# Side-chain choices in a minibinder against a DUF433 domain-containing protein

The binder covers a surface of its target, a DUF433 domain-containing protein, where helices and their neighboring loops present aromatic side chains among charged ones. It is a helical minibinder of 92 residues.

Target sequence: MPTTVAKYRYITKDTMIHGGEPVIIGTRFPVRSVVFYTVKEGMLPEELVKEFPQLTLAAIYEALSYYYDHRDEIDSLLAVGKFTVL

Starting binder sequence: SSIAAQVAPILSVLKSEKQREKFLNQLKKAVENNPEGIELSRKELKELLKQQGIEIKDEEIVRKIWRALVWDGLDKKILQEILDEFERAVNQ

A model of the two together, with the target as the first chain:
């Protein structure tokens, strides 16, 4: 029975990595972080690869594809707190 | 690069013991609240430092600090090592 991971070449879920949230295969870099830096903060995919060289453009664009098909899942993960003292 | 080398740029812009202690406390809270890693943009980092009276004009220094805090790092073990090294440096 195929899963969303089976549909995606570069994305996997492993309960030992960030509690099983979708990450880029071979890394601990989650899809939520790709969305954060590109969609929310306006970083270009090419800039993201420069900063995190474990990533590829192909994986980044697939993570964005995953996001637009699973917005509720990823948006819920992005609602977690971060540096909030401004 | 070593953890100490990653912390050094942070220490270079925090000129007083008070600034260092305040930043360390903010970092401790961020680690406690984000055990799987810190989501922080370079824009947010610059705003955080500006609130402490620190305005960094050299974007490469900002990038180095940001990279050290966010780094390879969505790995909580590495994030904890950076926190420990920063705390060690602040207490010397």
């Amino acid at each position: 029975m195929p899963t969303t991971v089976a549909k995606y070449r570069y994305i996997t879920k492993d309960t030992m990595i960030h509690g099983g949230e979708p990450v880029i295969i071979g890394t601990r870099f989650p899809v939520r972080s790709v969305v954060f830096y590109t969609v929310k903060e306006g970083m270009l995919p090419e800039e993201l690869v420069k900063e995190f060289p474990q990533l590829t453009l192909a994986a980044i664009y697939e993570a964005l594809s995953y996001y637009y098909d699973h917005r509720d899942e990823i948006d819920s993960l992005l609602a977690v707190g971060k540096f909030t003292v401004l | 690069s070593s953890i100490a080398a990653q912390v050094a740029p942070i220490l270079s812009v925090l000129k007083s013991e008070k600034q260092r202690e305040k930043f360390l406390n903010q970092l401790k809270k961020a680690v406690e609240n984000n055990p799987e890693g810190i989501e922080l943009s370079r824009k947010e980092l610059k705003e955080l430092l500006k609130q402490q009276g620190i305005e960094i004009k050299d974007e490469e220094i900002v990038r180095k600090i940001w990279r050290a805090l966010v780094w390879d790092g969505l790995d909580k073990k590495i994030l904890q090592e950076i926190l420990d090294e920063f705390e060690r440096a602040v207490n010397q």

All structures and changes in binding described here are computed predictions, not measurements. Each trial alters the reference, the best design so far, and is compared with it.

In the starting model, binder Glu39 reaches from a loop to target Arg32, Ser33 and Phe36. Binder Trp66, in the fourth helix, lies against target Tyr37, Met43, Glu51 and Phe52, while binder Arg42, Arg63 and Arg67 gather around target Glu51.

## Trial 1: L40I

Binder Leu40 sits in a loop and hydrogen-bonds through its backbone to target Tyr37. In terms of predicted binding, L40I makes the binder superior to the reference, and it is kept.

Ile40 only brushes target Phe36, Tyr37, Phe83 and Leu86, but binder Gln26 now meets target Leu86, and binder Asn34 meets target Phe83. The β-branched side chain may help indirectly, by changing how the loop lies.

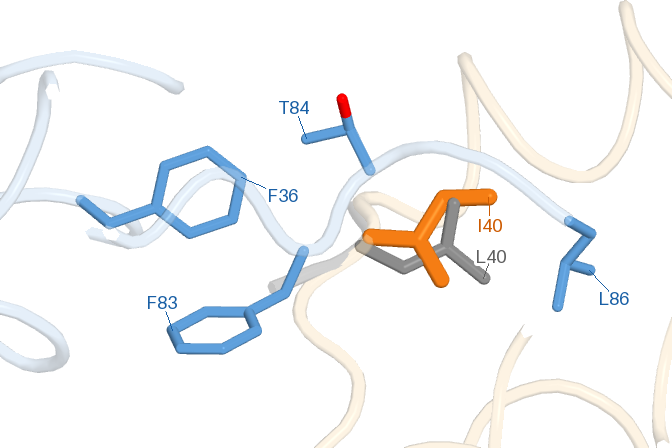
L40I, with the old side chain in gray, the new one in orange, and target Phe36, Phe83, Thr84 and Leu86 in blue. These views use one predicted model apiece and draw its polar contacts as dashes; only those that persist from model to model count as bonds in the text.

## Trial 2: G37R and W71K

Binder loop residue Gly37 grazes target Phe83, and binder Trp71, in the fourth helix, has no lasting target contact. Taken together, G37R and W71K appear to favor predicted binding greatly, and both enter the reference.

Arg37 forms a salt bridge with target Glu21 and rests against target Leu77 and Arg32, despite the latter's like charge. Lys71 lies on target Phe52, its backbone bonding to target Gln54. The binder shifts, gaining hydrogen bonds to target Arg32 and Thr84 while losing those to His18 and Glu41. New anchoring probably explains the gain, but neither substitution can be credited alone.

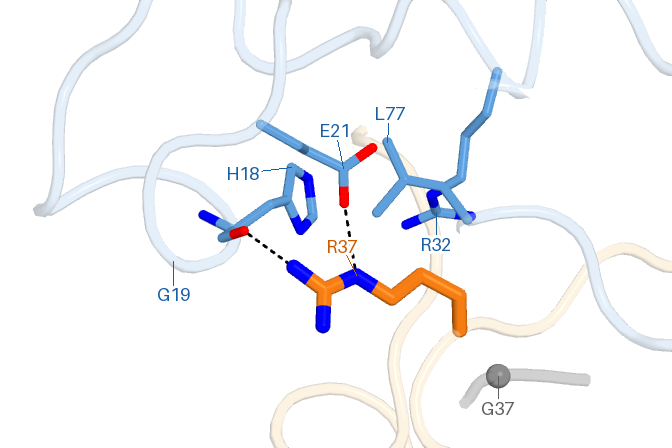
G37R, with the old binder overlaid on the new pose, near target His18, Glu21, Arg32 and Leu77.

## Trial 3: R63E and R67I

In the binder's fourth helix, Arg63 forms a salt bridge with target Glu51, and Arg67 hydrogen-bonds to that residue's backbone. With R63E and R67I, predicted binding goes down sharply, so the reference stands.

The variant cannot be placed reliably on the target. Plausibly, Glu63 turns attraction into repulsion, while isoleucine cannot supply the side-chain hydrogen bond.

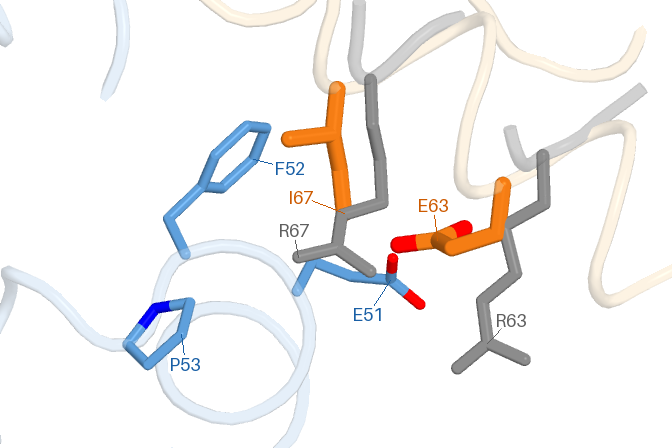
R63E and R67I, overlaid on the earlier design's pose, beside target Glu51, Phe52 and Pro53.

## Trial 4: N34V and K71V

Binder loop residue Asn34 touches target Phe83 and bonds to the backbone of target Thr84; binder Lys71 contacts target Phe52 and Gln54. As a partner for the target, the N34V and K71V variant is predicted to be far inferior to the reference, and it is dropped.

No dependable bound arrangement emerges. Valine has no polar group to offer at position 34 and is shorter and less suited to a helix than lysine at 71, so either change could be responsible.

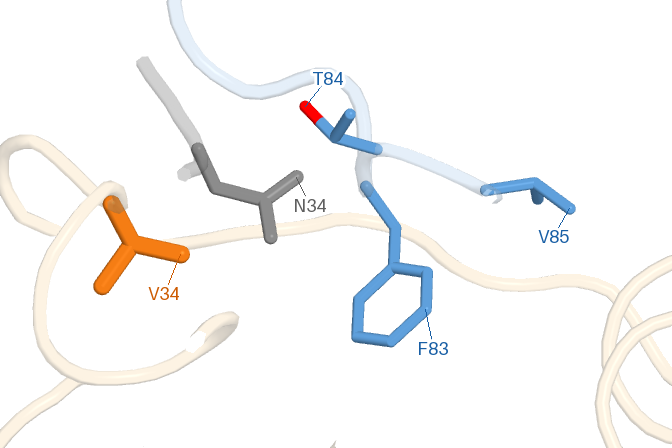
N34V beside target Phe83, Thr84 and Val85.

## Trial 5: N34S and V70M

Binder Asn34 still contacts target Phe83 and Thr84, and binder Val70, in the fourth helix, rests on target Phe52. Taken as a pair, N34S and V70M appear to favor binding in the model, and both are carried forward.

Ser34 only skims target Val85, while Met70 keeps the contact with target Phe52. Flexible methionine may fit the ring better, but the contacts do not clearly explain the gain.

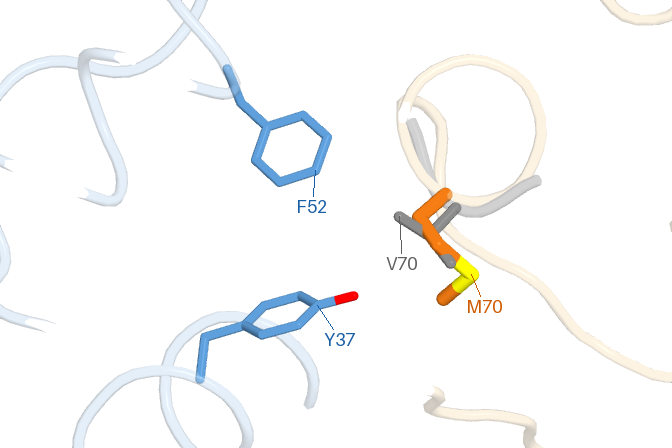
V70M beside target Tyr37 and Phe52.

## Trial 6: Q26I

Gln26, in the binder's second helix, has no persistent target contact in the current reference. With Q26I, predicted binding goes up, and the substitution is retained.

Ile26 settles against target Phe83. Nearby, binder Lys29 meets target Val85, binder Asn33 meets target Thr84, and binder Ser34 bonds to the Thr84 backbone. A nonpolar side chain probably suits the phenyl ring and helps draw the target's C-terminal tail alongside the helix.

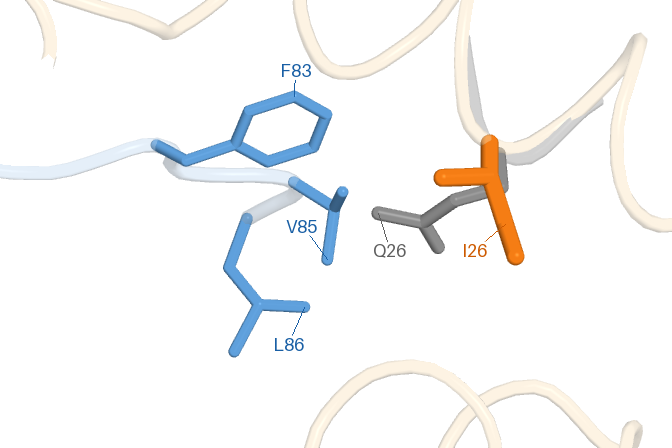
Q26I beside target Phe83, Val85 and Leu86.

## Trial 7: D72G

Binder Asp72, in the loop after the fourth helix, lies against target Arg28 and bonds through its backbone to target His18. In terms of binding, D72G is expected to leave the binder far inferior to the reference, so Asp72 stays.

The model finds no convincing placement for this variant. Glycine could make the same backbone bond, which suggests that the cost comes from losing an acidic side chain near arginine or from loosening the loop.

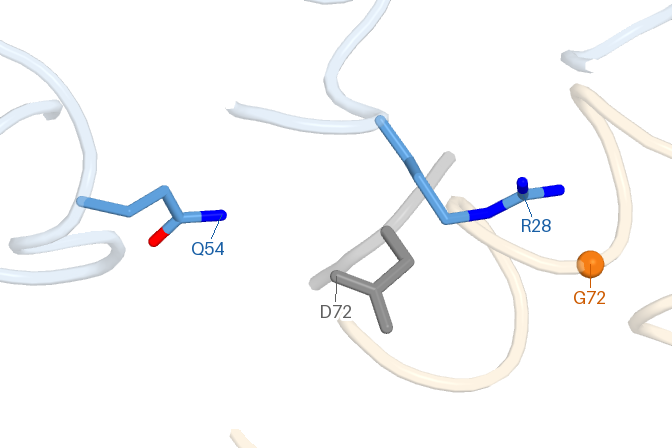
D72G, overlaid on the earlier design's pose, with target Arg28 and Gln54.

## Trial 8: K29I and D72W

Binder Lys29, in the second helix, touches target Val85, and binder Asp72 contacts target His18 and Arg28. Taken together, K29I and D72W appear to disfavor predicted binding strongly, and neither is kept.

Ile29 still touches target Val85, but Trp72 finds no stable partner, and binder Asn33 and Ser34 lose contacts with the target's tail. Given D72G, losing aspartate is a likely cause, although K29I may contribute.

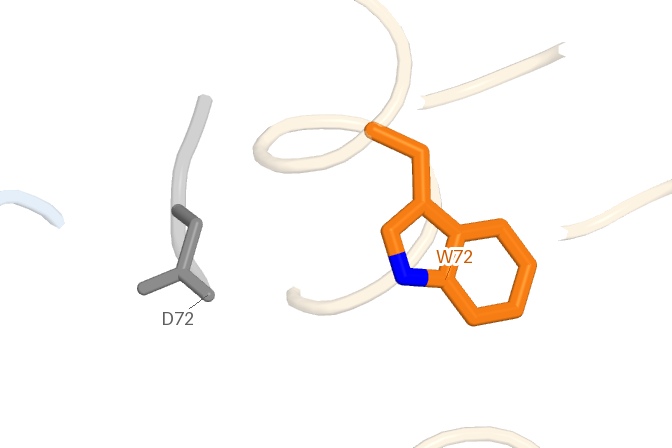
D72W, with the old binder overlaid on the new pose and no target residue near enough to draw.

## Trial 9: G73A

Binder loop residue Gly73 makes only glancing contact with target His18, Arg28 and Pro30. With G73A, computed binding falls steeply, and glycine remains.

Ala73 presses against target Pro30, and binder Asp75 gains a salt bridge to target Arg28. However, hydrogen bonds disappear from binder Ile38 to target Arg32 and from binder Ile40 and Trp66 to target Tyr37. Even a methyl group seems enough to crowd or reshape this loop and disturb contacts elsewhere.

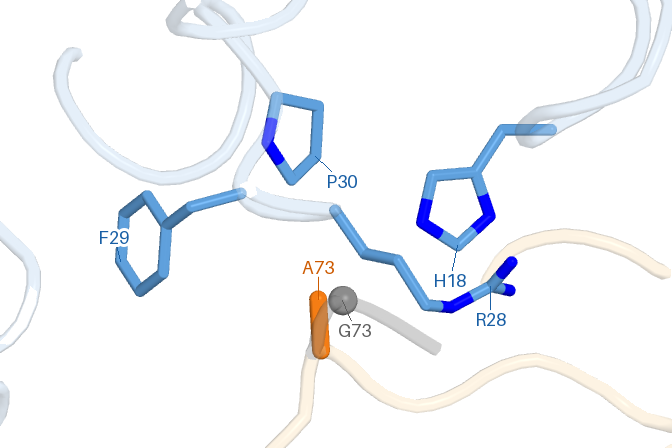
G73A among target His18, Arg28, Phe29 and Pro30.

## Trial 10: K29R and D75Y

Binder Lys29 rests on target Val85, and binder loop residue Asp75 hydrogen-bonds to target His18. For binding the target, K29R and D75Y are predicted to make the design far inferior to the reference, and both are discarded.

Arg29 adds a bond to the backbone of target Val85. Tyr75 touches target His18 and hydrogen-bonds to target Glu21 and Arg32, while binder Trp66 loses its bond to target Tyr37. That loss or the missing negative charge may matter, but the richer local contacts do not explain so large a decline.

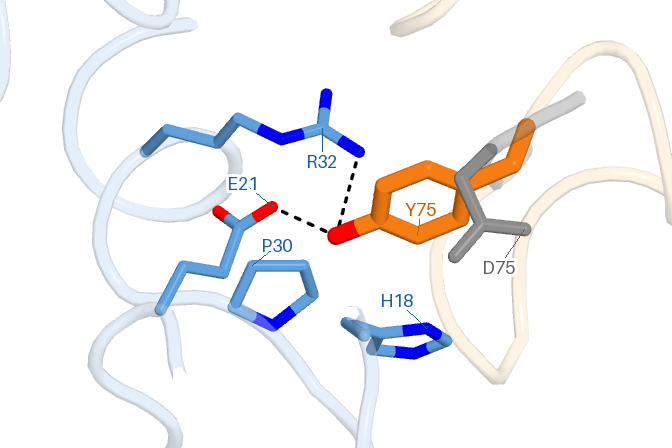
D75Y among target His18, Glu21, Pro30 and Arg32.

## Trial 11: R42N

Arg42, in the binder's third helix, forms a salt bridge with target Glu51. Taken on its own, R42N appears neutral for predicted binding, and the reference is unchanged.

Asn42 makes no sustained target contact, and binder Arg63 and Arg67 also loosen their hold on target Glu51. The Arg42 bridge seems dispensable, perhaps because Arg63 still supplies an opposite charge.

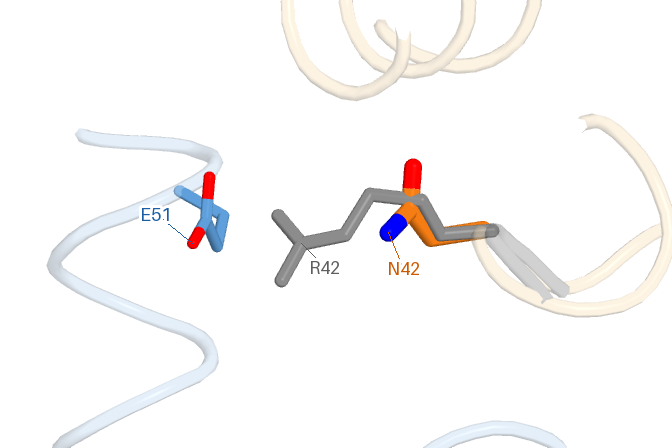
R42N beside target Glu51.

## Trial 12: R67K

Binder Arg67 donates a hydrogen bond to the backbone of target Glu51. With R67K, predicted binding stays about where it is, and the reference keeps arginine.

Lys67 makes the same bond and leans on target Glu51, while binder Trp66 gains contact with target Met43. Either long, positively charged donor apparently serves here.

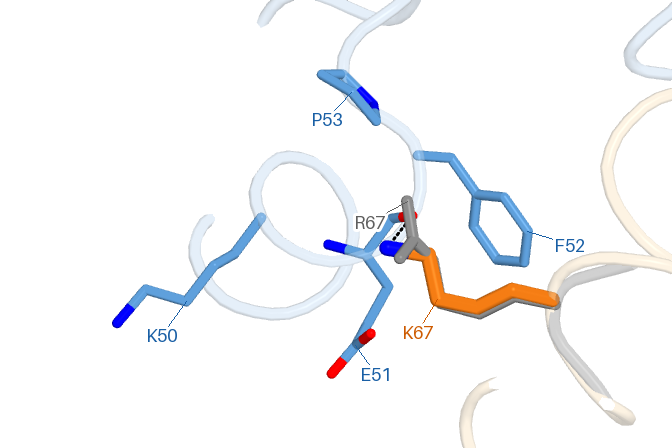
R67K beside target Lys50, Glu51, Phe52 and Pro53.

## Trial 13: E39K and D75I

Binder Glu39 forms a salt bridge with target Arg32, hydrogen-bonds to target Ser33, touches target Phe36 and pairs backbones with target Gly81. Binder Asp75 bonds to target His18. In terms of modelled binding, E39K and D75I make the binder far inferior to the reference, and neither is adopted.

No well-defined complex is predicted. Lysine probably repels target Arg32, although isoleucine also removes the polar group at binder position 75.

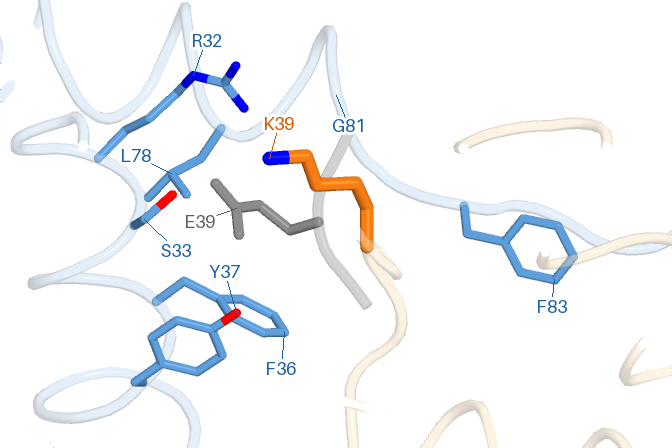
E39K among target Arg32, Ser33, Phe36, Tyr37 and Gly81.

## Trial 14: P35A and E39D

Binder loop residue Pro35 lies along target Val80, Gly81 and Lys82, and binder Glu39 holds the contacts just described. Taken as a pair, P35A and E39D appear binding-neutral in the model, so the reference stands.

Asp39 reproduces the glutamate's contacts. Ala35 touches only target Val80, and binder Glu44 loses a salt bridge to target Lys82. At binder position 39, charge seems to matter more than length.

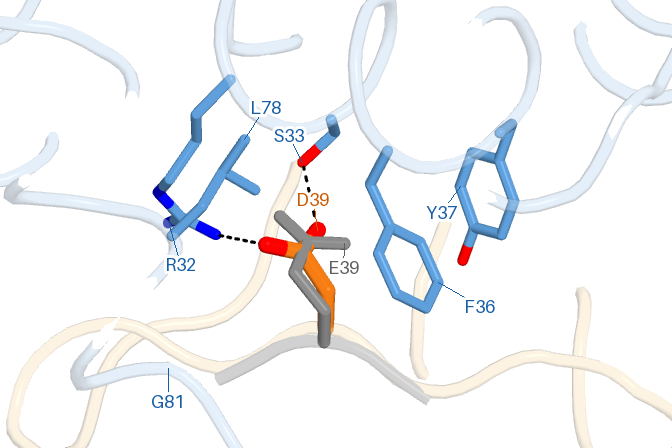
E39D among target Arg32, Ser33, Phe36 and Gly81.

## Trial 15: E44Q and M70R

Binder Glu44, in the third helix, bridges to target Lys82 but sits near the like-charged target Glu41. Binder Met70 rests on target Phe52. With E44Q and M70R, predicted binding drops heavily, and both are set aside.

Gln44 merely brushes target Phe36. Arg70 reaches target Phe29, Tyr37 and Phe52 and hydrogen-bonds to target Ser33 and Tyr37. Binder Glu39 gains contact with target Tyr37, but binder Lys71 leaves target Phe52 and binder Asp72 loses its bond to target His18. Burying a charge among these rings may be costly, as may losing the salt bridge.

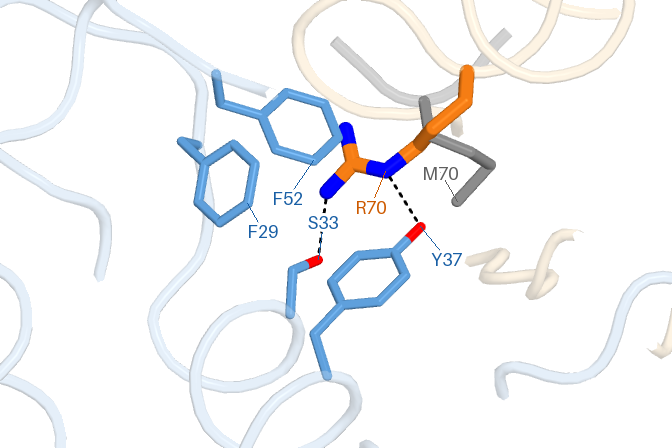
M70R among target Phe29, Ser33, Tyr37 and Phe52.

## Trial 16: P35G and I38P

Binder Pro35 lies along target Val80 to Lys82. In the same binder loop, Ile38 touches target Phe83 and bonds through its backbone to target Arg32. In terms of binding, P35G and I38P are predicted to make the binder superior to the reference, and both are kept.

Gly35 now pairs backbones with target Lys82, as binder Glu36 does with target Val80. Pro38 stays against target Phe83 without the bond to Arg32, and binder Ile26 loses its Phe83 contact. Glycine's freedom and proline's rigidity may together shape the loop for backbone pairing.

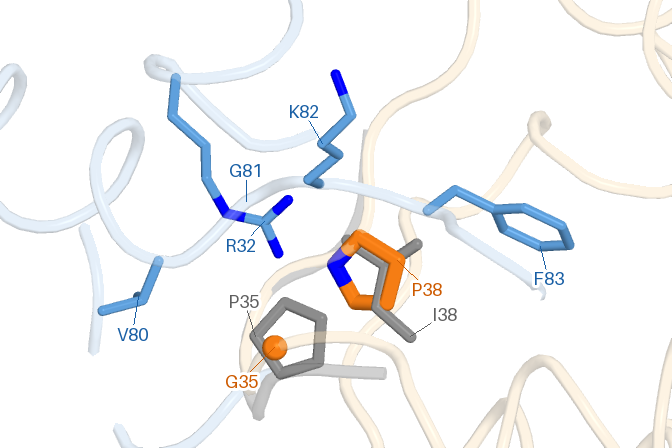
P35G and I38P with target Arg32, Val80, Gly81, Lys82 and Phe83.

## Trial 17: A30K and E39K

Binder Ala30, in the second helix, touches target Phe83. Binder Glu39 contacts target Arg32, Ser33 and Phe36 and pairs backbones with target Gly81 and Phe83. Taken together, A30K and E39K appear to disfavor modelled binding severely, and neither is retained.

The variant's position on the target is uncertain. As in the earlier E39K pair, charge reversal beside target Arg32 is a likely cause, although it is never tested alone and Lys30 may also crowd target Phe83.

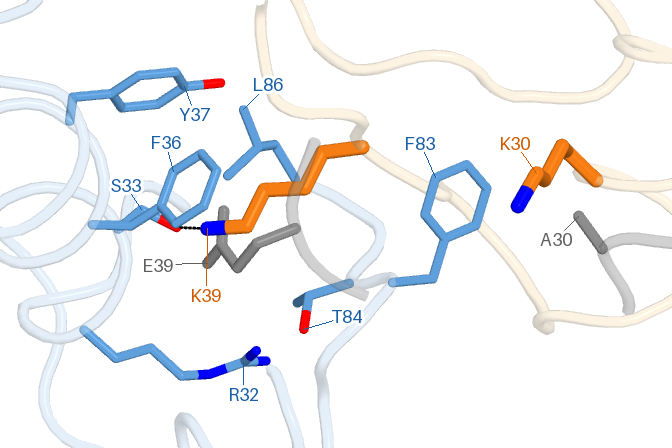
A30K and E39K with target Arg32, Ser33, Phe36, Phe83 and Thr84.

## Trial 18: L69F

Leu69, in the binder's fourth helix, sits against target Phe83. With L69F, predicted binding goes down, and leucine stays.

Phe69 still touches that ring, but binder Glu39 loses its backbone bond with target Phe83. The larger side chain may nudge the target's tail out of alignment.

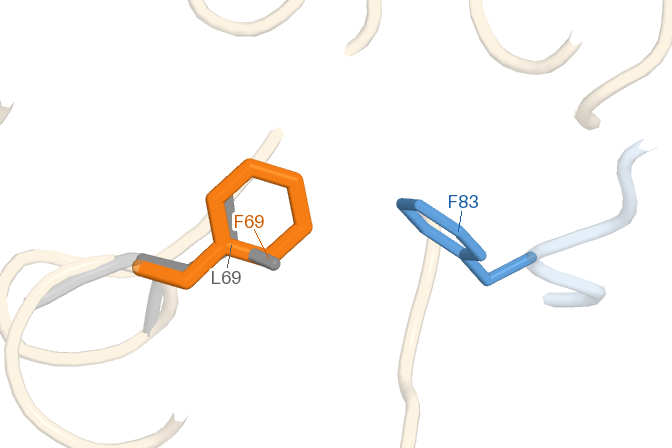
L69F beside target Phe83.

## The resulting design

The best design comes from trial 16 and carries Q26I, N34S, P35G, G37R, I38P, L40I, V70M and W71K. It is predicted to bind far better than the starting design, and its interface is modelled with confidence.

Final binder sequence: SSIAAQVAPILSVLKSEKQREKFLNILKKAVENSGERPEISRKELKELLKQQGIEIKDEEIVRKIWRALMKDGLDKKILQEILDEFERAVNQ

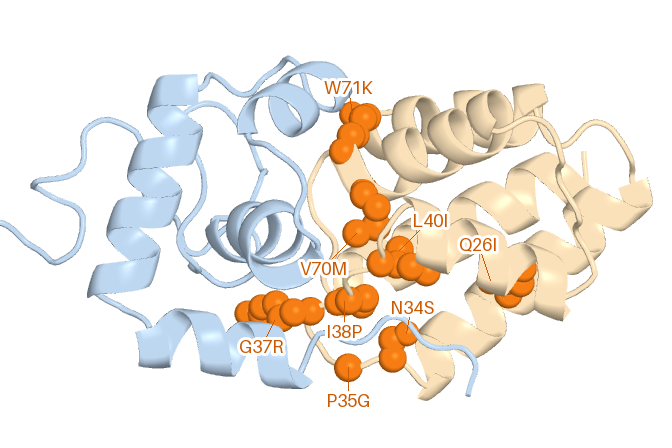
The whole final complex, with the target in pale blue, the binder in pale orange, and side chains that differ from the start as orange spheres.

## What this target wants from a binder

The predictions favor a binder that surrounds target Phe83 with small or medium nonpolar side chains, here Ala30, Pro38, Ile40, Leu48, Leu69, Leu74 and Leu79. They also favor a loop that pairs backbones with target Val80 to Phe83, as it does with binder Gly35 and Pro38 together.

Around this center, they favor complementary charges: glutamate or aspartate at binder position 39 for target Arg32, binder Arg37 for target Glu21, binder Asp72 near target Arg28, and binder Arg63 with arginine or lysine at 67 for target Glu51. Several of these preferences rest on paired substitutions. Binder Trp66 and Lys71 cover target Phe52, with Trp66 also bonding to target Tyr37, whereas binder Arg42 appears replaceable.

The predictions argue against enlarging binder Gly73 or Leu69 and against removing Asp72. Less directly, they warn against reversing the charge at binder position 39 or 63, replacing Asp75 with a bulky uncharged residue, or placing arginine at 70. Added local contacts offer no assurance of better predicted binding when hydrogen bonds elsewhere in the interface are lost.